User: I have a 73-residue minibinder designed against a putative bacterial toxin-antitoxin system toxin component of the PIN family.

Target: MKVKILQIIIDTNVLISALRSQFGTSFRLLSLIGDSRFQTNLSVALVLEYEDVSKRPALNLQLTHQEIDDVLDFLCQTASLREIFYLWRPTLRDPKDDFVLELAVESNCDYIVTFNTKDFAEAEKFGIKAIKPNELLQIIGEIK

Starting design: QTLEELQEELERLREEVEASEKASFRMFMALMFLRHKVRALRRRDGSQEKEKERMEKEISRLIEELMEMAAKQ

Predicted complex (target, then binder):
């Protein structure tokens, strides 16, 4: 009997929200990574974006670079790492979001977890839904 | 790493949480890493599976305790 493990991608803005505050749904999702109800998926491109964005001085995160590196190491150790073939990038208009969608298709993801759900409306063509962190927590039964 | 080493790390982190008046990001990460290590620990004979389950529950409880501390600040 197969147990469905939800396949997800955490968009960078959700990671940043989690690093900024331990009070919100983004941090609660981060604290649950490794739970058998869902599996995170990463590519090298997404990890590089995580690192680039999380270390920007303008974000004023109150974390050292070592603390950020520890988070990235944790995310890499817990995720399914996916290789991305560049079949779709020349055809997409906004390259910032292209690699997230490509990862989602390659991973056969159920959800892209993001605050910018409208940016991923095209994902529905592939059976992938963009949702916010609180919606994922509701789906797995963690909150009402 | 062995289950005994992970148990020693858990005891150290538990004492640190109990001594702290506020949550630190380092404590969250240490607990989340420890839980990952416990989940990944493989035993062929299954003799320590109940202890792994107890450790996972205790680590999750400590993470919740830290979240409650953070919410009060």
């Amino acid at each position: 009997m197969k147990v469905k493990i939800l396949q997800i991608i955490i968009d960078t803005n959700v990671l940043i929200s989690a690093l900024r505050s331990q009070f919100g749904t983004s941090f609660r999702l981060l604290s649950l990574i490794g739970d058998s109800r869902f599996q995170t998926n990463l590519s090298v491109a997404l990890v590089l974006e995580y690192e680039d964005v999380s270390k920007r001085p303008a974000l004023n995160l109150q974390l050292t670079h070592q603390e950020i590196d520890d988070v990235l190491d944790f995310l890499c150790q817990t995720a399914s790492l996916r290789e991305i073939f560049y079949l779709w990038r020349p055809t997409l208009r906004d390259p910032k979001d292209d690699f997230v969608l490509e990862l989602a298709v390659e991973s056969n993801c159920d959800y892209i977890v993001t605050f910018n759900t409208k940016d991923f409306a095209e994902a529905e063509k592939f059976g992938i839904k963009a949702i916010k962190p609180n919606e994922l927590l509701q789906i797995i039964g963690e909150i009402k | 790493q062995t289950l005994e080493e992970l148990q020693e790390e858990l005891e150290r982190l538990r004492e640190e949480v109990e001594a702290s008046e506020k949550a630190s990001f380092r404590m969250f990460m240490a607990l989340m890493f420890l839980r990952h290590k416990v989940r990944a620990l493989r035993r062929r004979d299954g003799s320590q599976e109940k202890e792994k389950e107890r450790m996972e529950k205790e680590i999750s409880r400590l993470i919740e305790e830290l979240m409650e501390m953070a919410a009060k600040q």

How does it sit?

Reply: The structures are modelled, and every effect on binding is an estimate that no experiment has checked. The binder's second helix supplies most contacts: Phe25, Phe28, Met29, Met32 and Phe33 cover a largely hydrophobic target surface including Phe27, Leu63, Val71 and Phe74. Further along, binder Arg35 hydrogen-bonds to the backbone of target Ser31, His36 lies against target Gln77 and Thr78, and Arg39 meets target Gly34. From the third helix, Glu64 forms a salt bridge with target Arg28, while Met67, Ala70 and Ala71 cover target Phe27 and Phe23.

User: What happens with phenylalanine 28 to tyrosine and glutamate 64 to arginine in the binder?

Reply: This mutant is predicted to bind far more weakly, with no reliable placement on the target. Phe28 originally rests against target Gln22 and Phe27. A hydroxyl may be awkward there, and Arg64 could repel target Arg28, but the effects cannot be separated.

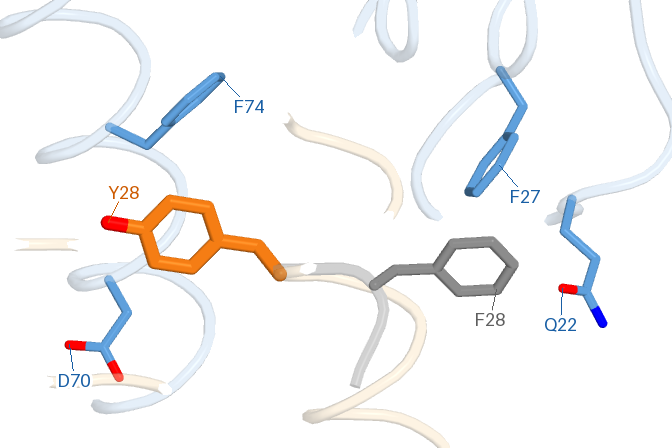
Phenylalanine 28 to tyrosine, with the old side chain gray, the new one orange, and target Gln22, Phe27, Asp70 and Phe74 blue. The close-ups each come from a single predicted structure, whose polar contacts are dashed; the discussion ignores those that don't recur across predictions.

User: What about phenylalanine 33 to methionine with alanine 71 to serine?

Reply: The modelled interaction gets weaker. Phe33 covers target Asp70, Asp73 and Phe74; methionine trades Asp70 for Gln77. Ser71 only grazes target Phe23, where alanine sits snugly. Either loss of nonpolar packing could be responsible.

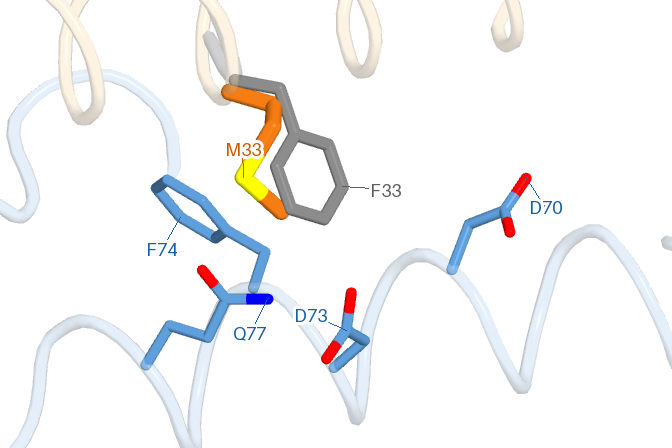
Phenylalanine 33 to methionine beside target Asp70, Asp73, Phe74 and Gln77.

User: And phenylalanine 33 to leucine alone?

Reply: That is expected to hurt a great deal. Leucine loses both target aspartates and just brushes Phe74 and Gln77. Binder His36 gains a hydrogen bond to the Gln77 backbone, evidently without compensating. Hydrophobicity alone seems insufficient at position 33.

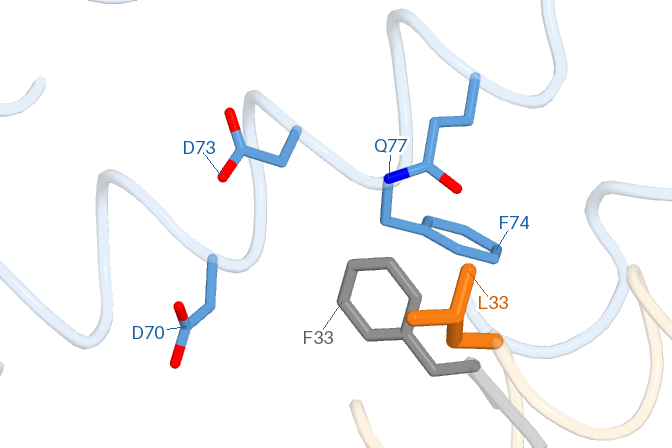
Phenylalanine 33 to leucine near target Asp70, Asp73, Phe74 and Gln77.

User: How about phenylalanine 28 to isoleucine, alanine 70 to tryptophan and glutamine 73 to methionine?

Reply: The modelled interaction gets much weaker, and the pose is uncertain. Isoleucine removes the ring lying against target Phe27, while tryptophan may crowd target Phe23. Binder Gln73 has no stable contact to lose.

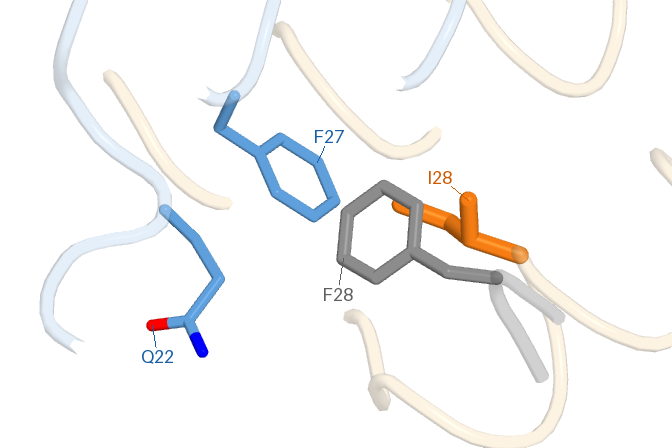
Phenylalanine 28 to isoleucine with target Gln22 and Phe27.

User: What do arginine 35 to glutamine and methionine 67 to isoleucine do?

Reply: Predicted binding is far weaker, and the binder docks differently. The hydrogen bond to target Ser31 disappears, and residue 67 leaves target Phe27 for a glancing contact with Asp73. These shifts may follow from the new pose as much as cause it.

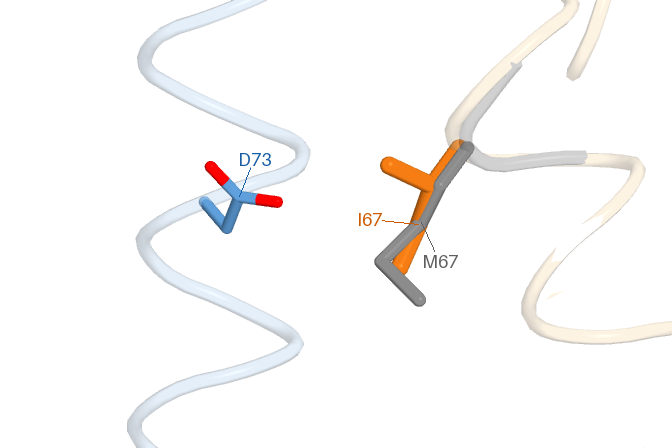
Methionine 67 to isoleucine near target Asp73, with the old binder laid onto the new pose.

User: What about arginine 26 to serine?

Reply: It is expected to help, and this mutant becomes the working design. Neither side chain holds a steady contact with the target, so the contacts leave the gain unexplained.

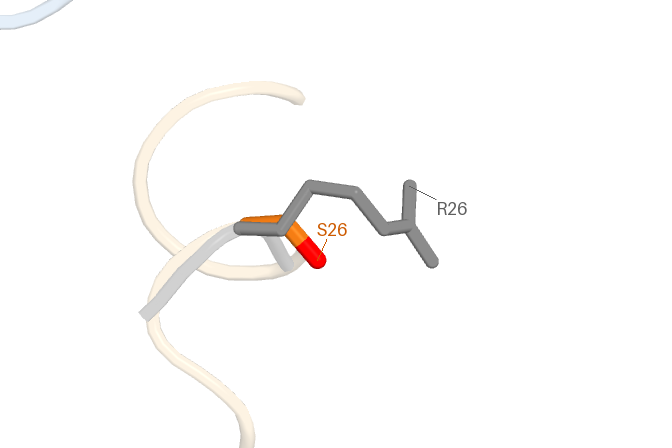
Arginine 26 to serine, with no target residue close enough to draw.

User: And phenylalanine 25 to leucine, phenylalanine 28 to methionine and arginine 39 to isoleucine?

Reply: Together they are expected to hurt badly, leaving no dependable pose. In the working design, Phe25 reaches target Leu19, Leu63, Glu67 and Val71, Phe28 covers Gln22 and Phe27, and Arg39 hydrogen-bonds to the Gly34 backbone. Disturbing all these at once may be too much.

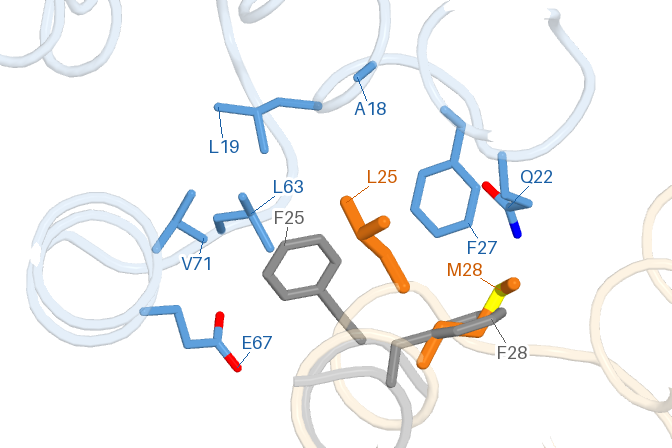
Phenylalanine 25 to leucine and phenylalanine 28 to methionine among target Leu19, Gln22, Phe27, Leu63 and Val71.

User: What if phenylalanine 25 to leucine comes with methionine 27 to glutamine?

Reply: This mutant is predicted to bind more tightly and becomes the working design. Leu25 keeps target Leu63 and Val71, giving up Leu19 and Glu67 but picking up Phe27. Binder residue 27 makes no lasting contact either way, and Arg39 stops packing against target Gly34. Leucine may fit this hydrophobic patch better, though neither edit is isolated. It also seems unlikely to explain the previous mutant's loss by itself.

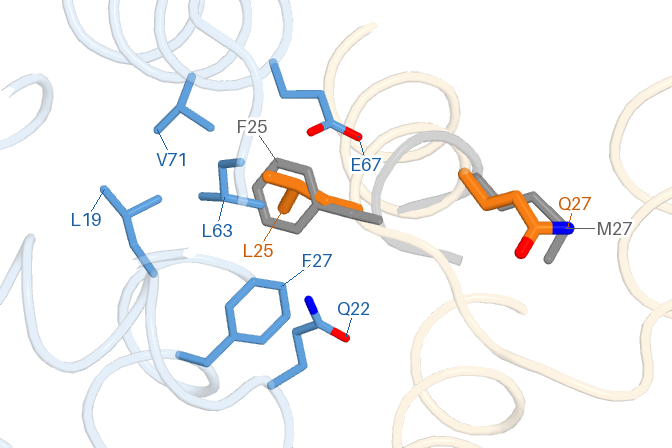
Phenylalanine 25 to leucine and methionine 27 to glutamine, with target Leu19, Phe27, Leu63 and Val71.

User: How do leucine 25 to methionine and phenylalanine 33 to tyrosine fare?

Reply: Predicted binding is about the same, so neither is kept. Met25 retains leucine's partners and adds target Gln22. Tyr33 stays against target Phe74 and hydrogen-bonds to Asp73 and the backbones of Asp70 and Phe74. Such bonds replace bonds to water, which may explain why they bring no net gain.

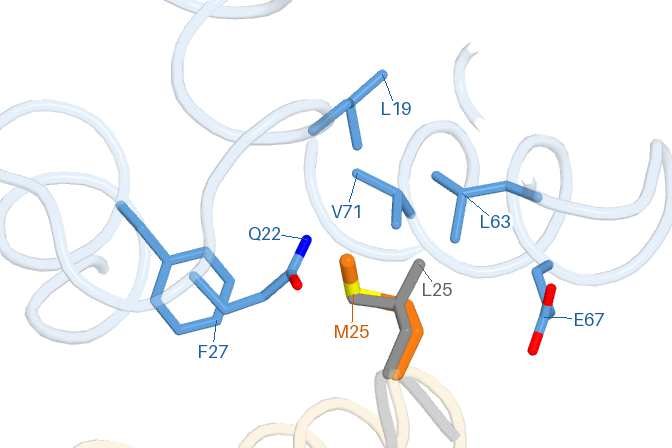
Leucine 25 to methionine beside target Gln22, Phe27, Leu63 and Val71.

User: What about leucine 25 to tryptophan, isoleucine 63 to methionine and glutamate 64 to proline?

Reply: The modelled interaction gets far weaker. Trp25 reaches further, adding target Leu19, Leu30 and Glu67, but binder Phe28 slips off Gln22. Met63 loses a faint contact with target Ser31, and Pro64 loses the salt bridge. Proline lacks the backbone NH that helices rely on, so it may distort the third helix; tryptophan's bulk could also contribute.

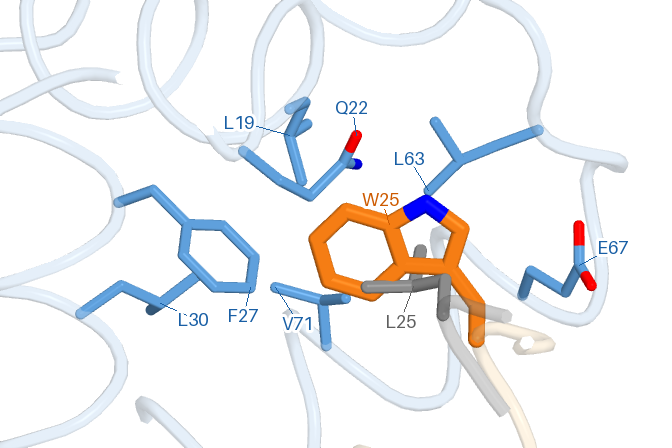
Leucine 25 to tryptophan among target Leu19, Phe27, Leu30, Leu63, Glu67 and Val71.

User: And phenylalanine 33 to asparagine, arginine 43 to glycine and lysine 72 to arginine?

Reply: The combination is expected to help, and all three enter the working design. Asn33 exchanges packing on target Asp73 and Phe74 for light contact with Phe74 and Gln77. Binder residues 43 and 72 have no steady target partners before or after, while Arg39 settles back against target Gly34. Asparagine may suit this partly polar edge, but leucine makes similar contacts and fares poorly, so contacts alone do not explain the gain.

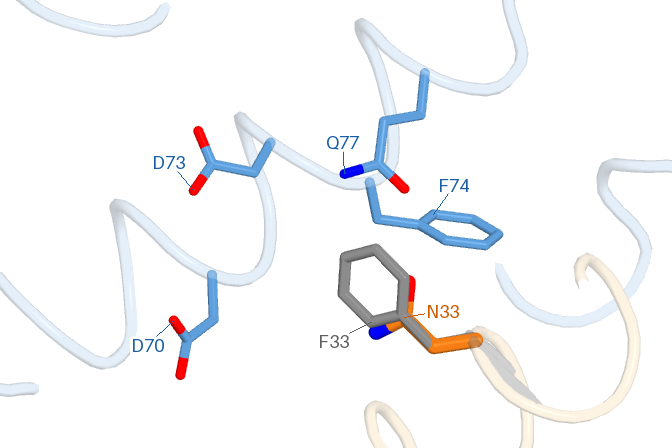
Phenylalanine 33 to asparagine near target Asp70, Asp73, Phe74 and Gln77.

User: What about serine 20 to alanine, arginine 35 to methionine and glutamate 64 to aspartate?

Reply: The modelled interaction is essentially unchanged, and the working design stays. Residue 20 remains out of contact. The Ser31 hydrogen bond and Arg28 salt bridge both vanish, suggesting neither is indispensable. Possible offsets are that binder Met32 gains target Leu30, and that the shorter Asp64 escapes the nearby negative charge of target Glu142.

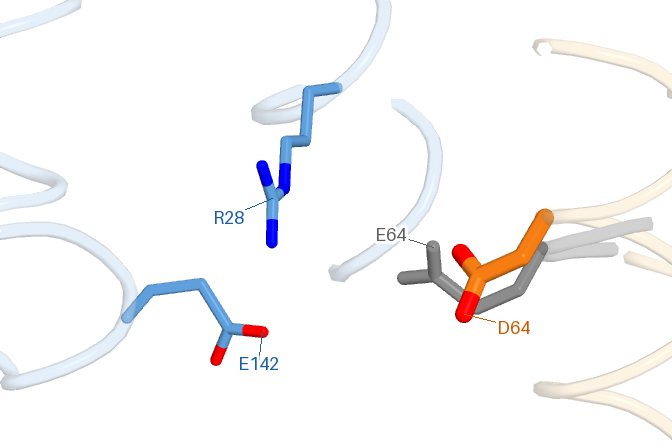
Glutamate 64 to aspartate with target Arg28 and Glu142.

User: How about alanine 71 to valine?

Reply: This mutant is predicted to bind more weakly. Both side chains only skim target Phe23, so the contacts offer little explanation. Valine's lower preference for helices is one possibility.

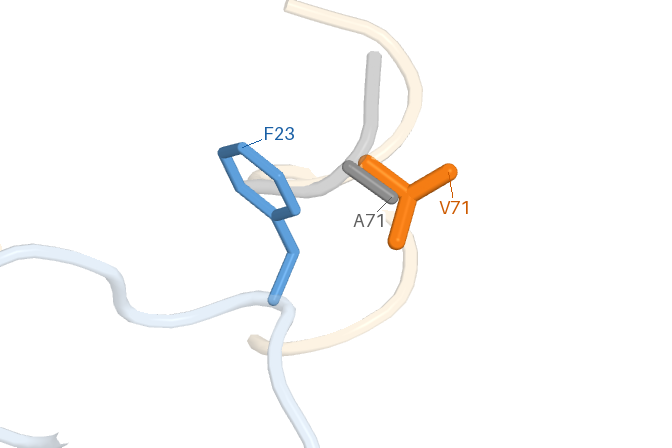
Alanine 71 to valine beside target Phe23.

User: And lysine 22 to arginine, alanine 40 to glutamine and glutamate 64 to aspartate?

Reply: They make little predicted difference and are not kept. Residues 22 and 40 have no persistent target contacts in either form. Asp64 again gives up both the attraction to target Arg28 and the repulsion from Glu142, which may roughly cancel.

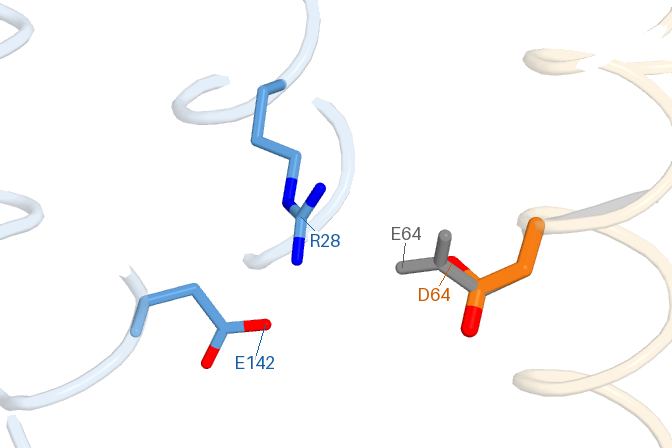
Glutamate 64 to aspartate near target Arg28 and Glu142.

User: What does asparagine 33 to alanine do?

Reply: It is expected to hurt. Alanine still grazes target Phe74 but no longer reaches Gln77. Elsewhere, target Phe27 loses binder Leu25 and gains Met67. Asparagine's amide therefore seems to contribute despite its light contact.

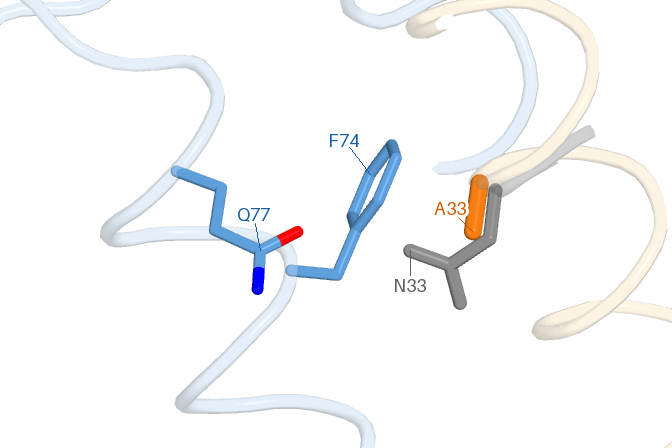
Asparagine 33 to alanine with target Phe74 and Gln77.

User: And histidine 36 to serine?

Reply: The modelled interaction gets weaker. The histidine ring rests on target Thr78, which serine scarcely reaches, so lost packing is the likely cause.

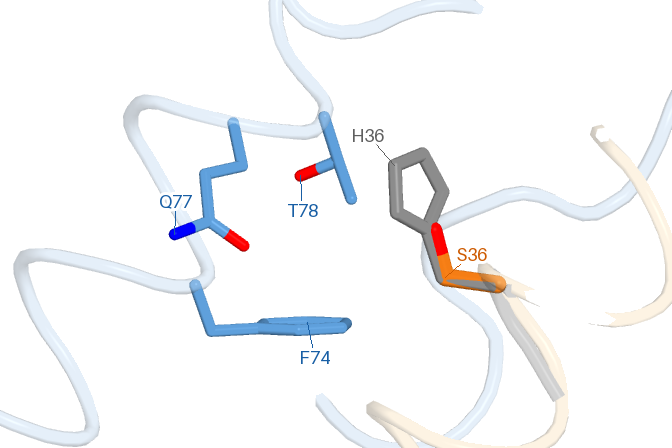
Histidine 36 to serine near target Phe74, Gln77 and Thr78.

User: What about methionine 29 to glutamine, arginine 35 to lysine and alanine 70 to glutamate?

Reply: Predicted binding is much weaker, and no convincing pose emerges. Met29 lies on target Val71 and Phe74, a greasy surface poorly suited to an amide. Glu70 introduces charge where alanine now meets target Gln22, and Lys35 may miss the Ser31 backbone. Since an earlier mutant tolerates losing that bond, positions 29 and 70 are likelier causes.

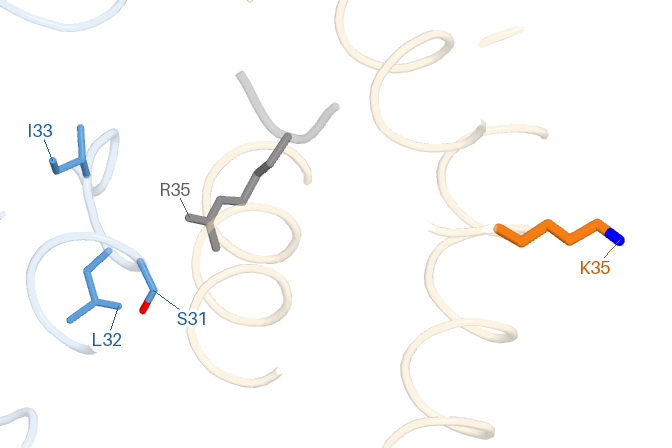
Arginine 35 to lysine near target Ser31, Leu32 and Ile33, with the mutant laid onto the earlier design's pose.

User: And leucine 25 to glutamate, arginine 39 to lysine and glutamate 64 to aspartate?

Reply: These are expected to hurt severely, leaving the binder without a trustworthy placement. Glutamate would bury a charge where leucine meets target Phe27, Leu63 and Val71. That is the likeliest problem, as Asp64 is tolerated in other mutants, although replacing Arg39 against target Gly34 could also matter.

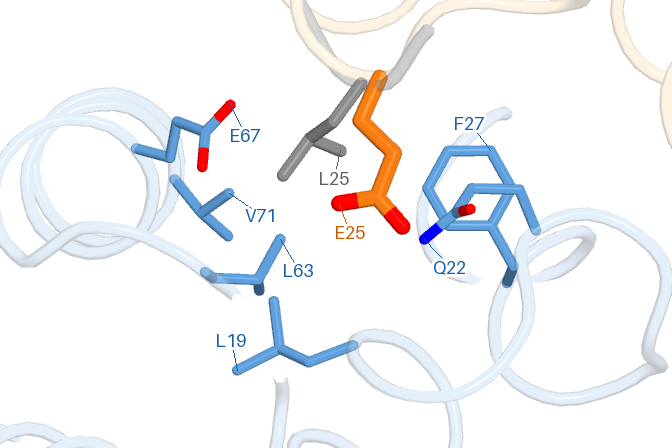
Leucine 25 to glutamate among target Phe27, Leu63, Glu67 and Val71, with the mutant laid onto the earlier design's pose.

User: Which design comes out best overall?

Reply: The working design, which carries Leu25, Ser26, Gln27, Asn33, Gly43 and Arg72. It is predicted to bind far more tightly than the start, with a confidently modelled interface.

Final design: QTLEELQEELERLREEVEASEKASLSQFMALMNLRHKVRALRGRDGSQEKEKERMEKEISRLIEELMEMAARQ

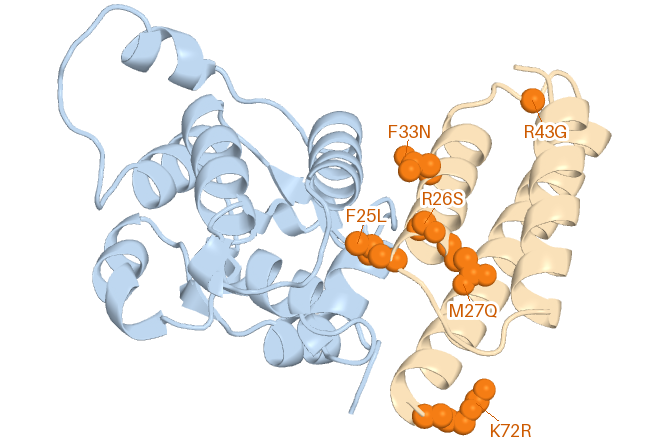
The whole final complex, with the target pale blue, the binder pale orange and side chains that differ from the start as orange spheres.

User: So what does this target want from a binder?

Reply: The predictions favor a hydrophobic helical face: a medium-sized nonpolar residue at binder position 25 against target Phe27, Leu63 and Val71, Phe28 against Gln22 and Phe27, and Met29 and Met32 against Phe74. Every mutant replacing Phe28 or Met29 fares badly, though always alongside other edits.

At the edge, they favor His36 against target Thr78, asparagine over alanine at 33, and serine over arginine at 26. Leucine at 33 is a poor substitute for phenylalanine. The best design also keeps Arg39, Met67 and small alanines at 70 and 71, while the polar contacts of Arg35 and Glu64 appear dispensable.

The likely things to avoid are charged or polar groups on the hydrophobic face, bulk at the end of the third helix, and proline or positive charge at 64, opposite target Arg28.